Biochemist: The target is a HicB-like antitoxin domain-containing protein from an unclassified Picosynechococcus.

Target sequence: MHWTVMVHKDEGSSFGVTVPDLPGCFSAGNSLEEALEQAKEAIELHLEAMLEDGEAIPMPRKRSEYPGDTDAIYALVEIDDRLVDGVTERINLTIPSWANSQIERYAKRTGNSKSGLMWRATLDQIQRETTPTID

Starting nanobody, numbered sequentially: QVQLQESGGGLVQPGGSLRLSCAASGSVSSIQFEGWYRQAPGKQRELVAAIHSSGYKYYADSVKGRFTISRDNAKNTVYLQMNSLKPEDTAVYYCTAQERGSHPLYWGQGTQVTVSS

In silico complex, binder last:
């Protein structure tokens, strides 16, 4: 997946990077190349922390969906999708055969694996019921 | 490992000013970004401002030109100078600190800012 980043540089400052679709995800560097390399690591750590907290990963917006900013350089940072998929575990399930058939047909129609459909749908439901609050 | 203590909140009239402080203690050498979030009643928490250890500063559009973030490295303290305050700025303000752009790892307990006549 690709994330749009905005690179800023004020006079006398290092390069700063913000990630519009990940509020609070920042990096910096003494060169453009360093700042972008640090942005990749910053995004990876930010996504890992969100997953550990049970937060949903937002869909990255297209560059055309951002406001223009003539003071910023826009770049794309590629993140390996496997970074957010985590380590897999094998489990055994017992479900009614009629339910299994419906799940298989739906997975095929939507281009999903059965296992992928099942765990993503369940996590989506959990997120809707347990939205984090500040204490 | 890192403890954050906010101060400087309070009640102020529209157009007034407040200065928030956030003192950090503990294992502060790994912190690269410090900042302020706020949460108004019934609303989601939003990022207000952030400062990088190199001096880079970020501001939300809603506060640009009115708020200034700064850092005193000798005191490990971050300040948020809030000028031209509006009723819409009423919220609990949280100091935060994070490593290398990870999700904020450390949060203060919050300080109330109320802007009303």
């Amino acid at each position: 997946m690709h994330w749009t980043v905005m690179v800023h540089k004020d006079e006398g400052s290092s390069f700063g990077v913000t990630v519009p679709d990940l509020p609070g995800c920042f990096s910096a560097g003494n060169s453009l190349e360093e700042a972008l390399e640090q942005a990749k690591e910053a995004i990876e750590l930010h996504l890992e922390a969100m997953l550990e907290d049970g937060e949903a990963i937002p869909m990255p917006r297209k560059r055309s969906e951002y406001p223009g900013d003539t003071d910023a350089i826009y770049a794309l940072v590629e993140i390996d999708d496997r970074l957010v998929d985590g380590v897999t575990e094998r489990i055994n399930l017992t479900i009614p055969s009629w339910a299994n058939s419906q799940i298989e047909r739906y997975a095929k129609r939507t281009g999903n694996s059965k296992s992928g459909l099942m765990w993503r749908a369940t996590l989506d439901q959990i997120q809707r019921e347990t939205t984090p609050t500040i204490d | 490992q890192v403890q954050l203590q906010e101060s400087g909140g309070g009640l102020v009239q529209p157009g007034g000013s407040l200065r928030l402080s956030c003192a950090a203690s503990g294992s502060v050498s790994s912190i690269q970004f410090e900042g302020w979030y706020r949460q108004a009643p019934g609303k989601q928490r939003e990022l207000v401002a952030a400062i990088h250890s190199s001096g880079y500063k970020y501001y939300a559009d809603s506060v640009k030109g009115r708020f200034t973030i700064s850092r005193d490295n000798a005191k490990n303290t971050v300040y948020l100078q809030m000028n031209s305050l509006k009723p819409e700025d009423t919220a609990v303000y949280y100091c935060t600190a994070q490593e290398r752009g990870s999700h904020p790892l450390y949060w203060g307990q919050g300080t109330q800012v109320t802007v009303s006549s």

Structural biologist: Every structure and binding outcome here is a prediction from modelled interfaces, not a measurement.

Biochemist: What do the nanobody mutations Q32→L in CDR1 and H103→Y in CDR3 do?

Structural biologist: The pair is computed to be unfavorable. Both add hydrophobic surface, but neither this design nor the start settles into a reliable pose, so the comparison is tentative and contacts cannot explain it. The start remains the incumbent.

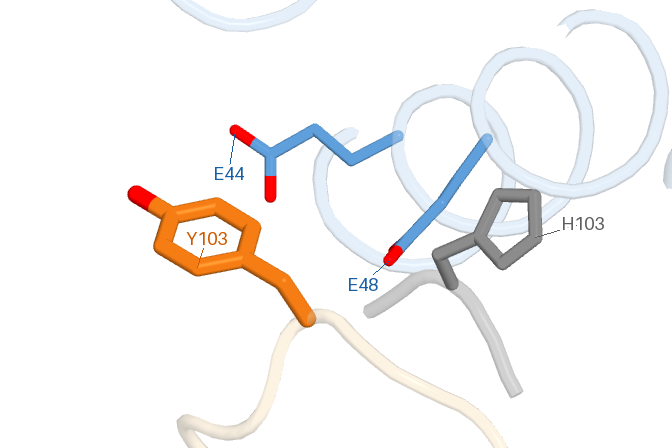
H103→Y near target E44 and E48, with the old binder overlaid on the new pose; old side chains are gray, new ones orange and target residues blue. Dashes in these pictures mark polar contacts in a single prediction; the discussion ignores those that don't recur across predictions.

Biochemist: How about R100→H with S102→P, both in CDR3?

Structural biologist: That design is predicted to bind more weakly than the start. It gives up a positive charge and stiffens the loop, but its placement is too uncertain to say whether either matters.

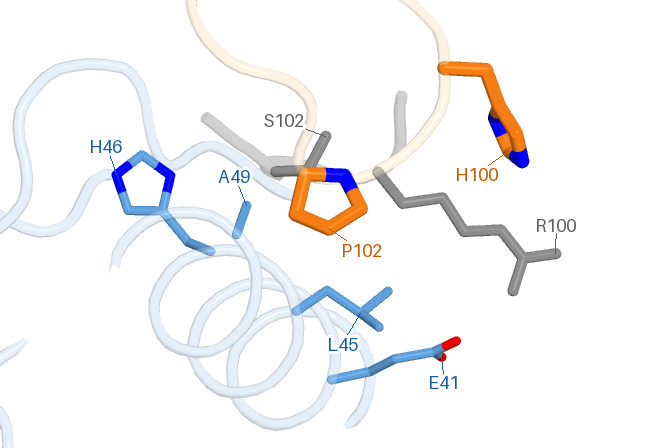
R100→H and S102→P, with target E41, L45, H46 and A49.

Biochemist: And R100→Y with G101→L?

Structural biologist: These are computed to be unfavorable too. CDR3 gains greasy side chains and loses a flexible glycine, yet no dependable binding mode emerges.

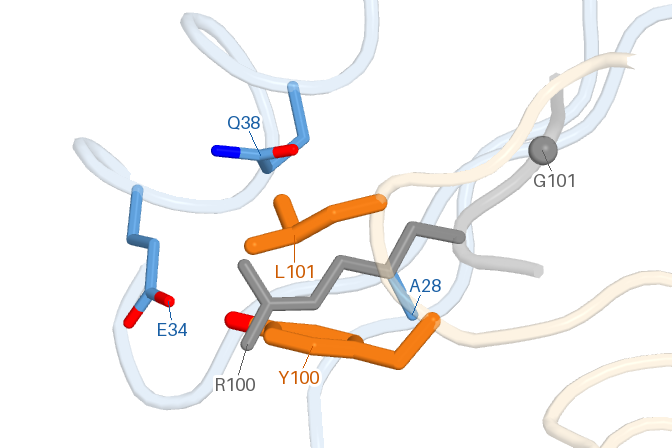
R100→Y and G101→L, with target A28, E34 and Q38 and the old binder overlaid on the new pose.

Biochemist: What happens with Q98→L and S102→F in the same loop?

Structural biologist: The nanobody is predicted to bind more weakly. Hydrophobic side chains help when they have a matching surface to bury against, and with the pose unresolved I cannot identify one.

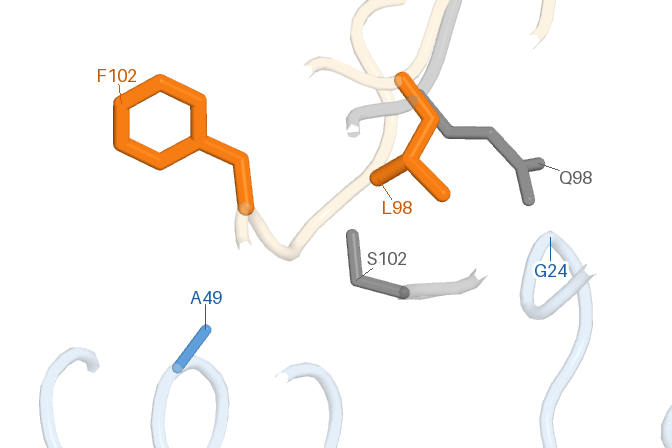
Q98→L and S102→F, with target G24 and A49 and the old binder overlaid on the new pose.

Biochemist: What about F33→L in CDR1 and H52→F in CDR2?

Structural biologist: The combination is computed to be unfavorable. One position loses an aromatic ring and the other gets a less polar one, but again there are no trustworthy contacts to interpret.

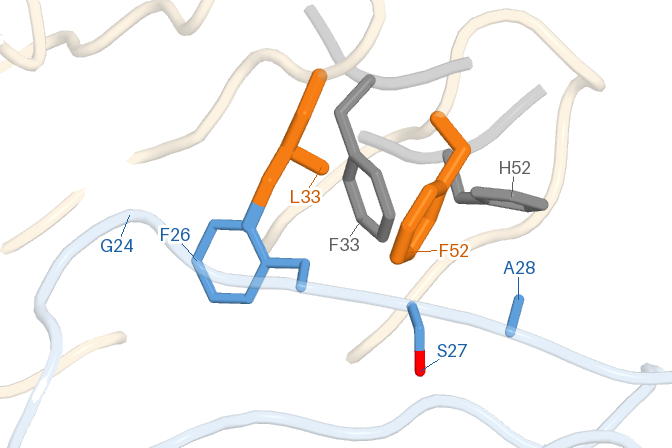
F33→L and H52→F, with target G24, F26, S27 and A28.

Biochemist: And A50→E with Y56→L, both in CDR2?

Structural biologist: This design is predicted to bind more weakly. It adds a charge and removes a ring without finding a clear pose. Like the earlier comparisons, it is shaky evidence about individual positions, and the start stays the incumbent.

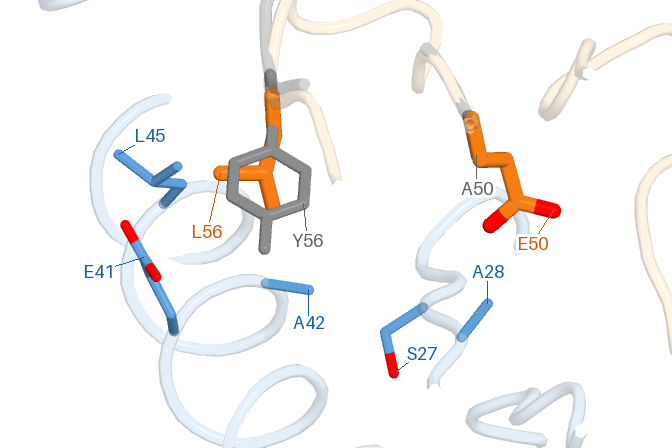
A50→E and Y56→L, with target S27, A28, E41, A42 and L45 and the old binder overlaid on the new pose.

Biochemist: How does H52→L with G101→Y fare?

Structural biologist: It is predicted to bind more tightly, and a defined pose appears. Binder L52 rests against target G16 and F26, both in strands. Binder Y101 lies along the target's helical Q38, E41, A42 and L45 and hydrogen-bonds to Q38.

Leucine plausibly suits the flat spot beside a glycine and a phenyl ring, while tyrosine offers a partly polar helix both a ring and a hydroxyl. I cannot divide the credit, and both carry forward in the new incumbent.

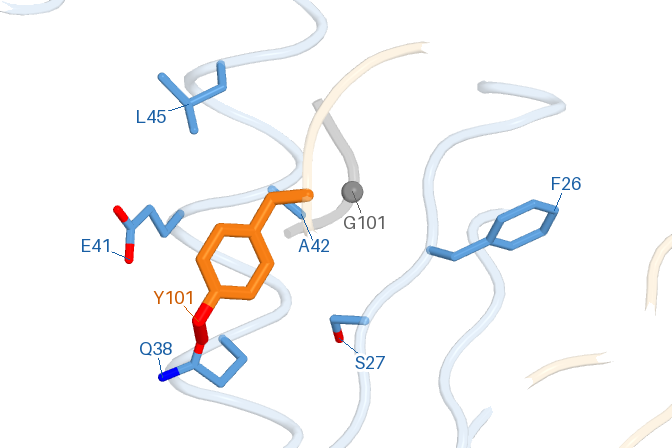
G101→Y, with target F26, S27, Q38, E41, A42 and L45.

Biochemist: On that background, what do Q32→L and F33→W do in CDR1?

Structural biologist: Together they are computed to be favorable. Binder Q32 has no persistent contact, whereas L32 covers target F26, S27 and A28. Binder F33 touches that same stretch, while W33 concentrates on F26.

Sharing the strand between two hydrophobic side chains may bury it better, even though binder Y101 loses its hydrogen bond to target Q38. Q32→L also appears in the first design, so its value probably depends on the accompanying mutations. Both join the incumbent.

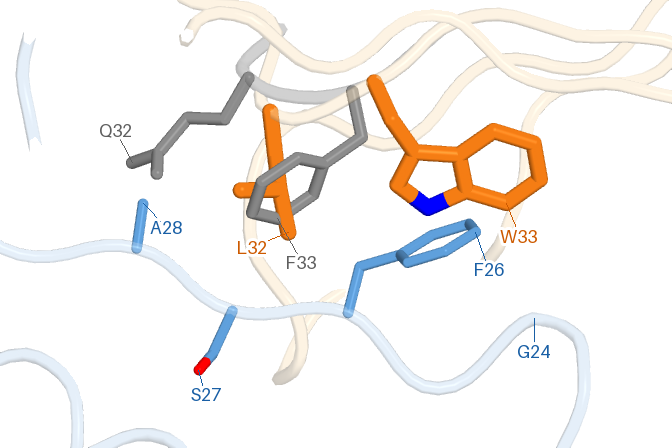
Q32→L and F33→W, with target G24, F26, S27 and A28.

Biochemist: What of Y58→D in CDR2 with R100→W in CDR3?

Structural biologist: That design is predicted to bind more tightly and becomes the incumbent. Binder D58 keeps the tyrosine's contact with target F26 and adds T18. Binder R100 has no lasting partner, but W100 sits against target A28 and Q38, spanning strand and helix.

Binder Y101 also recovers its hydrogen bond to target Q38 and gains contact with L45. The tryptophan may brace the loop, although neither mutation is tested alone.

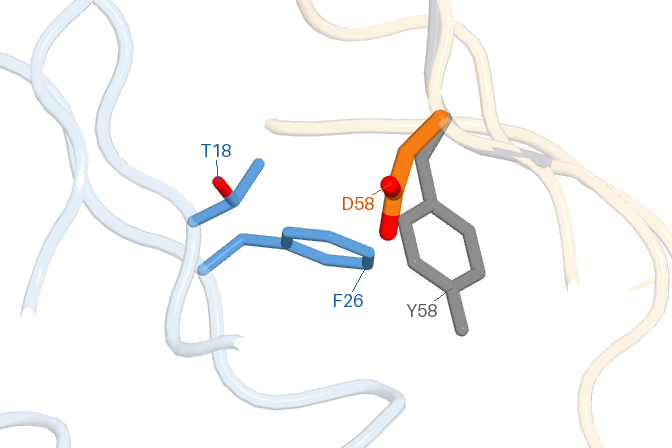
Y58→D, with target T18 and F26 and the old binder overlaid on the new pose.

Biochemist: How do Y56→T and H103→Y compare with that incumbent?

Structural biologist: They are computed to be strongly unfavorable. Binder Y56 leans on target H8 and T18; the shorter threonine keeps H8 and hydrogen-bonds to D10 but loses T18. Binder Y103 reaches target L45 and A49, where histidine has no stable contact.

Meanwhile, binder Y101 loses its packing against target S27, E41 and A42. The new contacts apparently fail to repay those losses, so the incumbent stands.

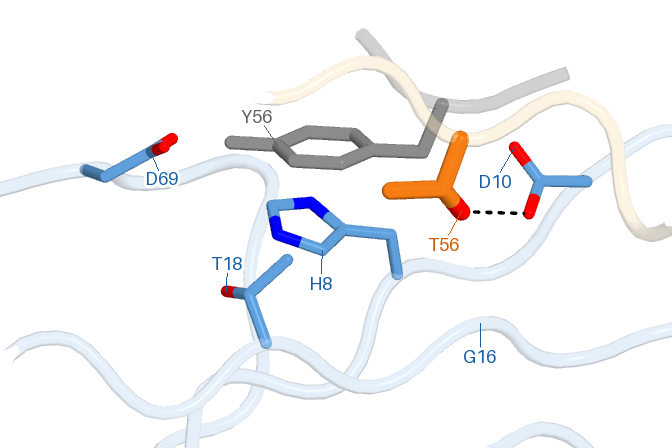
Y56→T, with target H8, D10, G16, T18 and D69.

Biochemist: What about L32→F with W33→E?

Structural biologist: The result is predicted to bind much more weakly. In the incumbent, both binder residues touch target F26, and L32 also meets S27; the variant has no reliable pose. A carboxylate is a poor replacement for tryptophan against a phenyl ring, though crowding by F32 could also contribute.

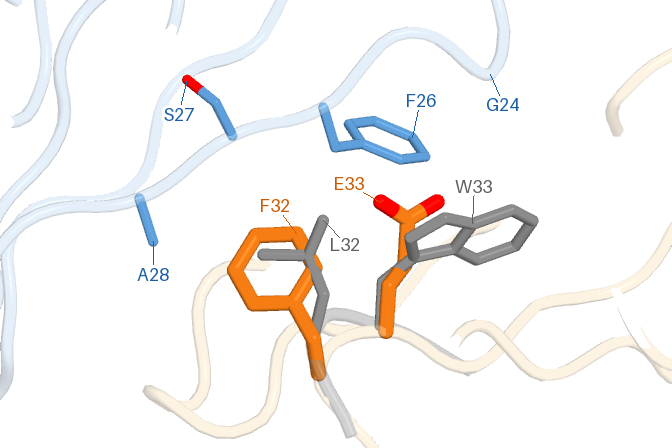
L32→F and W33→E laid onto the earlier pose, with target G24, F26, S27 and A28.

Biochemist: And L52→G in CDR2 with L105→F in CDR3?

Structural biologist: This pair is computed to be highly unfavorable, and the pose becomes uncertain. Glycine removes the side chain covering target G16 and F26, presumably leaving a gap. Binder L105 has no regular target contact to lose, so I suspect position 52, without being able to isolate it.

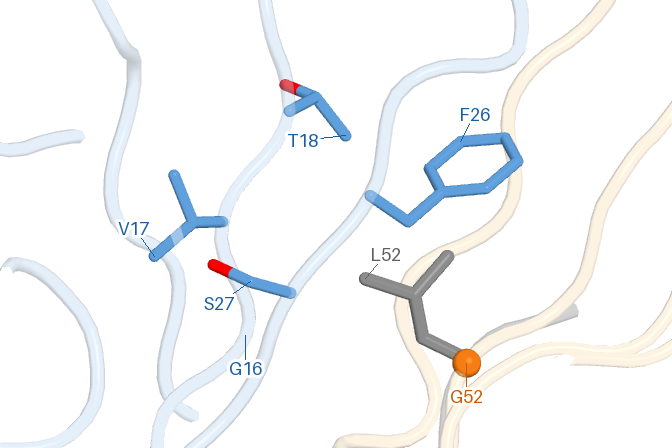
L52→G, with target G16, V17, T18, F26 and S27.

Biochemist: What do W33→P and Y56→L give?

Structural biologist: They give a design predicted to bind far more weakly, with no convincing placement. The binder loses the ring that meets target F26 and the one that meets H8 and T18. Proline may distort CDR1 as well, and leucine lacks tyrosine's reach and flat face.

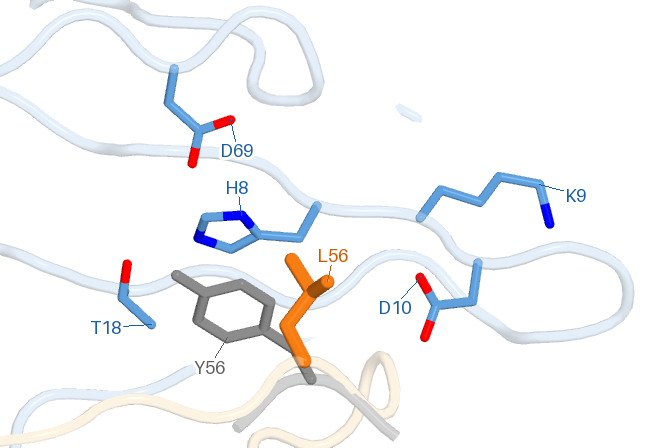
Y56→L laid onto the earlier pose, with target H8, K9, D10, T18 and D69.

Biochemist: How about S54→L in CDR2 with Y101→W?

Structural biologist: These are computed to be unfavorable. Binder S54 makes a backbone hydrogen bond with target S13, whereas L54 instead contacts D10, F15 and G16. Binder W101 still touches target S27, Q38, E41 and A42, but loses L45 and the tyrosine's hydrogen bonds to Q38 and E41.

The pose shifts, and binder W100 comes away from target A28. Extra bulk seems a poor trade for those polar interactions, so the incumbent is unchanged.

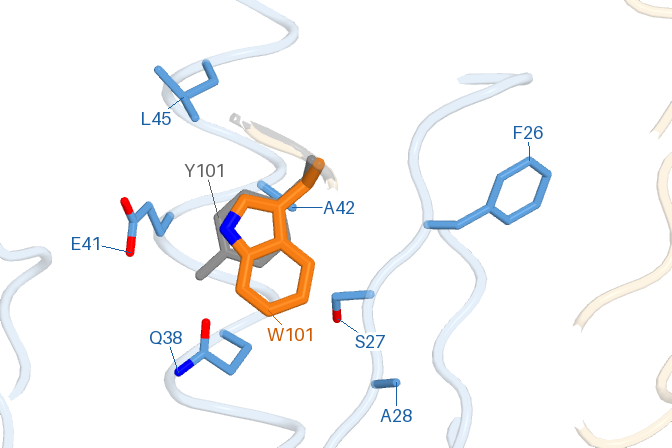
Y101→W, with target F26, S27, A28, Q38, E41, A42 and L45.

Biochemist: And S53→Q with Y56→N, both in CDR2?

Structural biologist: The nanobody is predicted to bind much more weakly. Binder S53 only grazes target S14 and A28, and Q53 just brushes S14. Binder N56 keeps target H8 and adds G16, including a hydrogen bond to its backbone, but loses T18. As with threonine, a new hydrogen bond does not seem to replace the ring, although the partner mutation clouds each comparison.

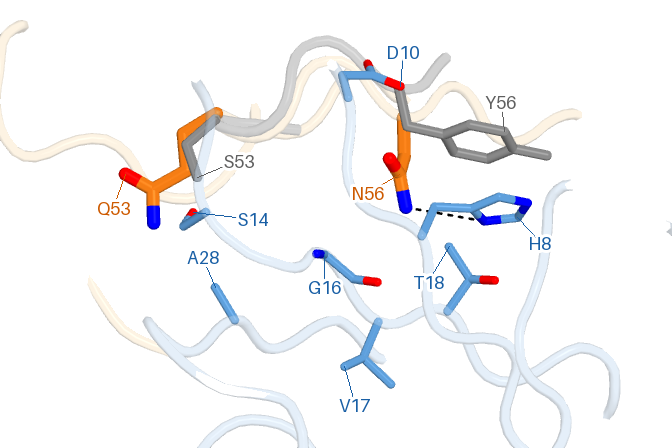
S53→Q and Y56→N, with target H8, D10, S14, G16, T18 and A28.

Biochemist: What happens with L32→G and S102→T?

Structural biologist: The combination is computed to be strongly unfavorable. Binder G32 gives up the leucine's hold on target F26 and S27, and T102 loses the serine's faint contact with L45. The pose moves: binder W100 now meets target F26 and S27, binder H103 reaches A49, and binder Y101 leaves S27. The tryptophan may be filling the vacated space, apparently without making up for the leucine.

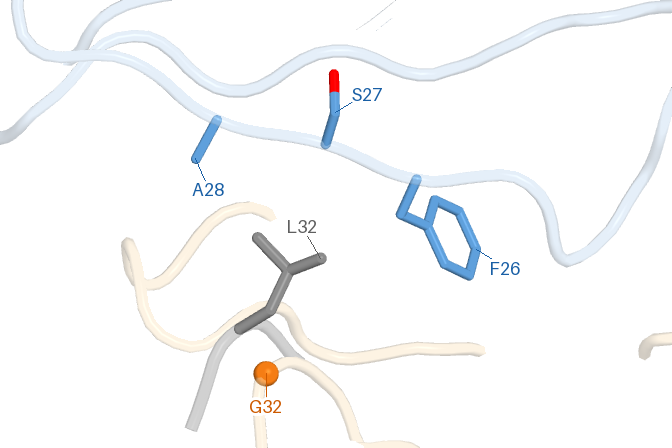
L32→G, with target F26, S27 and A28.

Biochemist: Which design is best overall?

Structural biologist: The incumbent, carrying Q32→L, F33→W, H52→L, Y58→D, R100→W and G101→Y. It is predicted to bind much more tightly than the start, with moderate confidence in the interface.

Its sequence is: QVQLQESGGGLVQPGGSLRLSCAASGSVSSILWEGWYRQAPGKQRELVAAILSSGYKDYADSVKGRFTISRDNAKNTVYLQMNSLKPEDTAVYYCTAQEWYSHPLYWGQGTQVTVSS

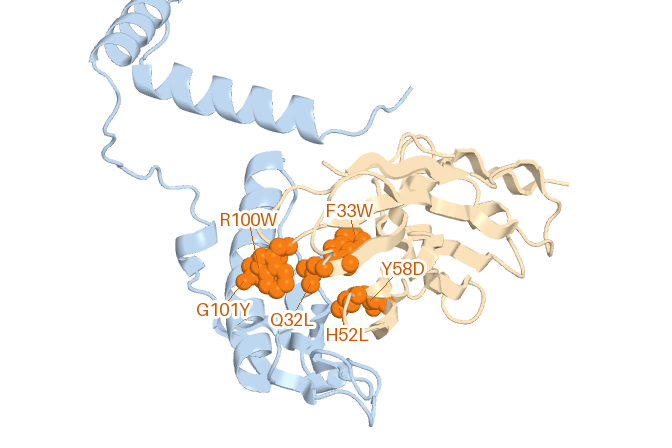
The whole final complex, with the target pale blue, the binder pale orange and side chains that differ from the start as orange spheres.

Biochemist: So what does this target want from a binder?

Structural biologist: The predictions favor a largely hydrophobic cradle around target F26, formed by binder L32, W33, A50, L52 and framework L47, with D58 also touching F26 and T18. On the target helix, they favor tyrosine at binder 101, which combines packing with hydrogen bonds to Q38 and E41. Beside it, tryptophan at 100 bridges target A28 and Q38.

Toward the edge, they favor tyrosine at binder 56 against target H8 and T18, and a small residue at 54, where serine makes a backbone hydrogen bond with target S13.

They disfavor designs with glycine at binder 32 or 52, glutamate or proline at 33, smaller side chains at 56, or extra bulk at 54 and 101. Because every mutation comes with a partner, these preferences are inferences, and added contacts alone do not guarantee tighter predicted binding.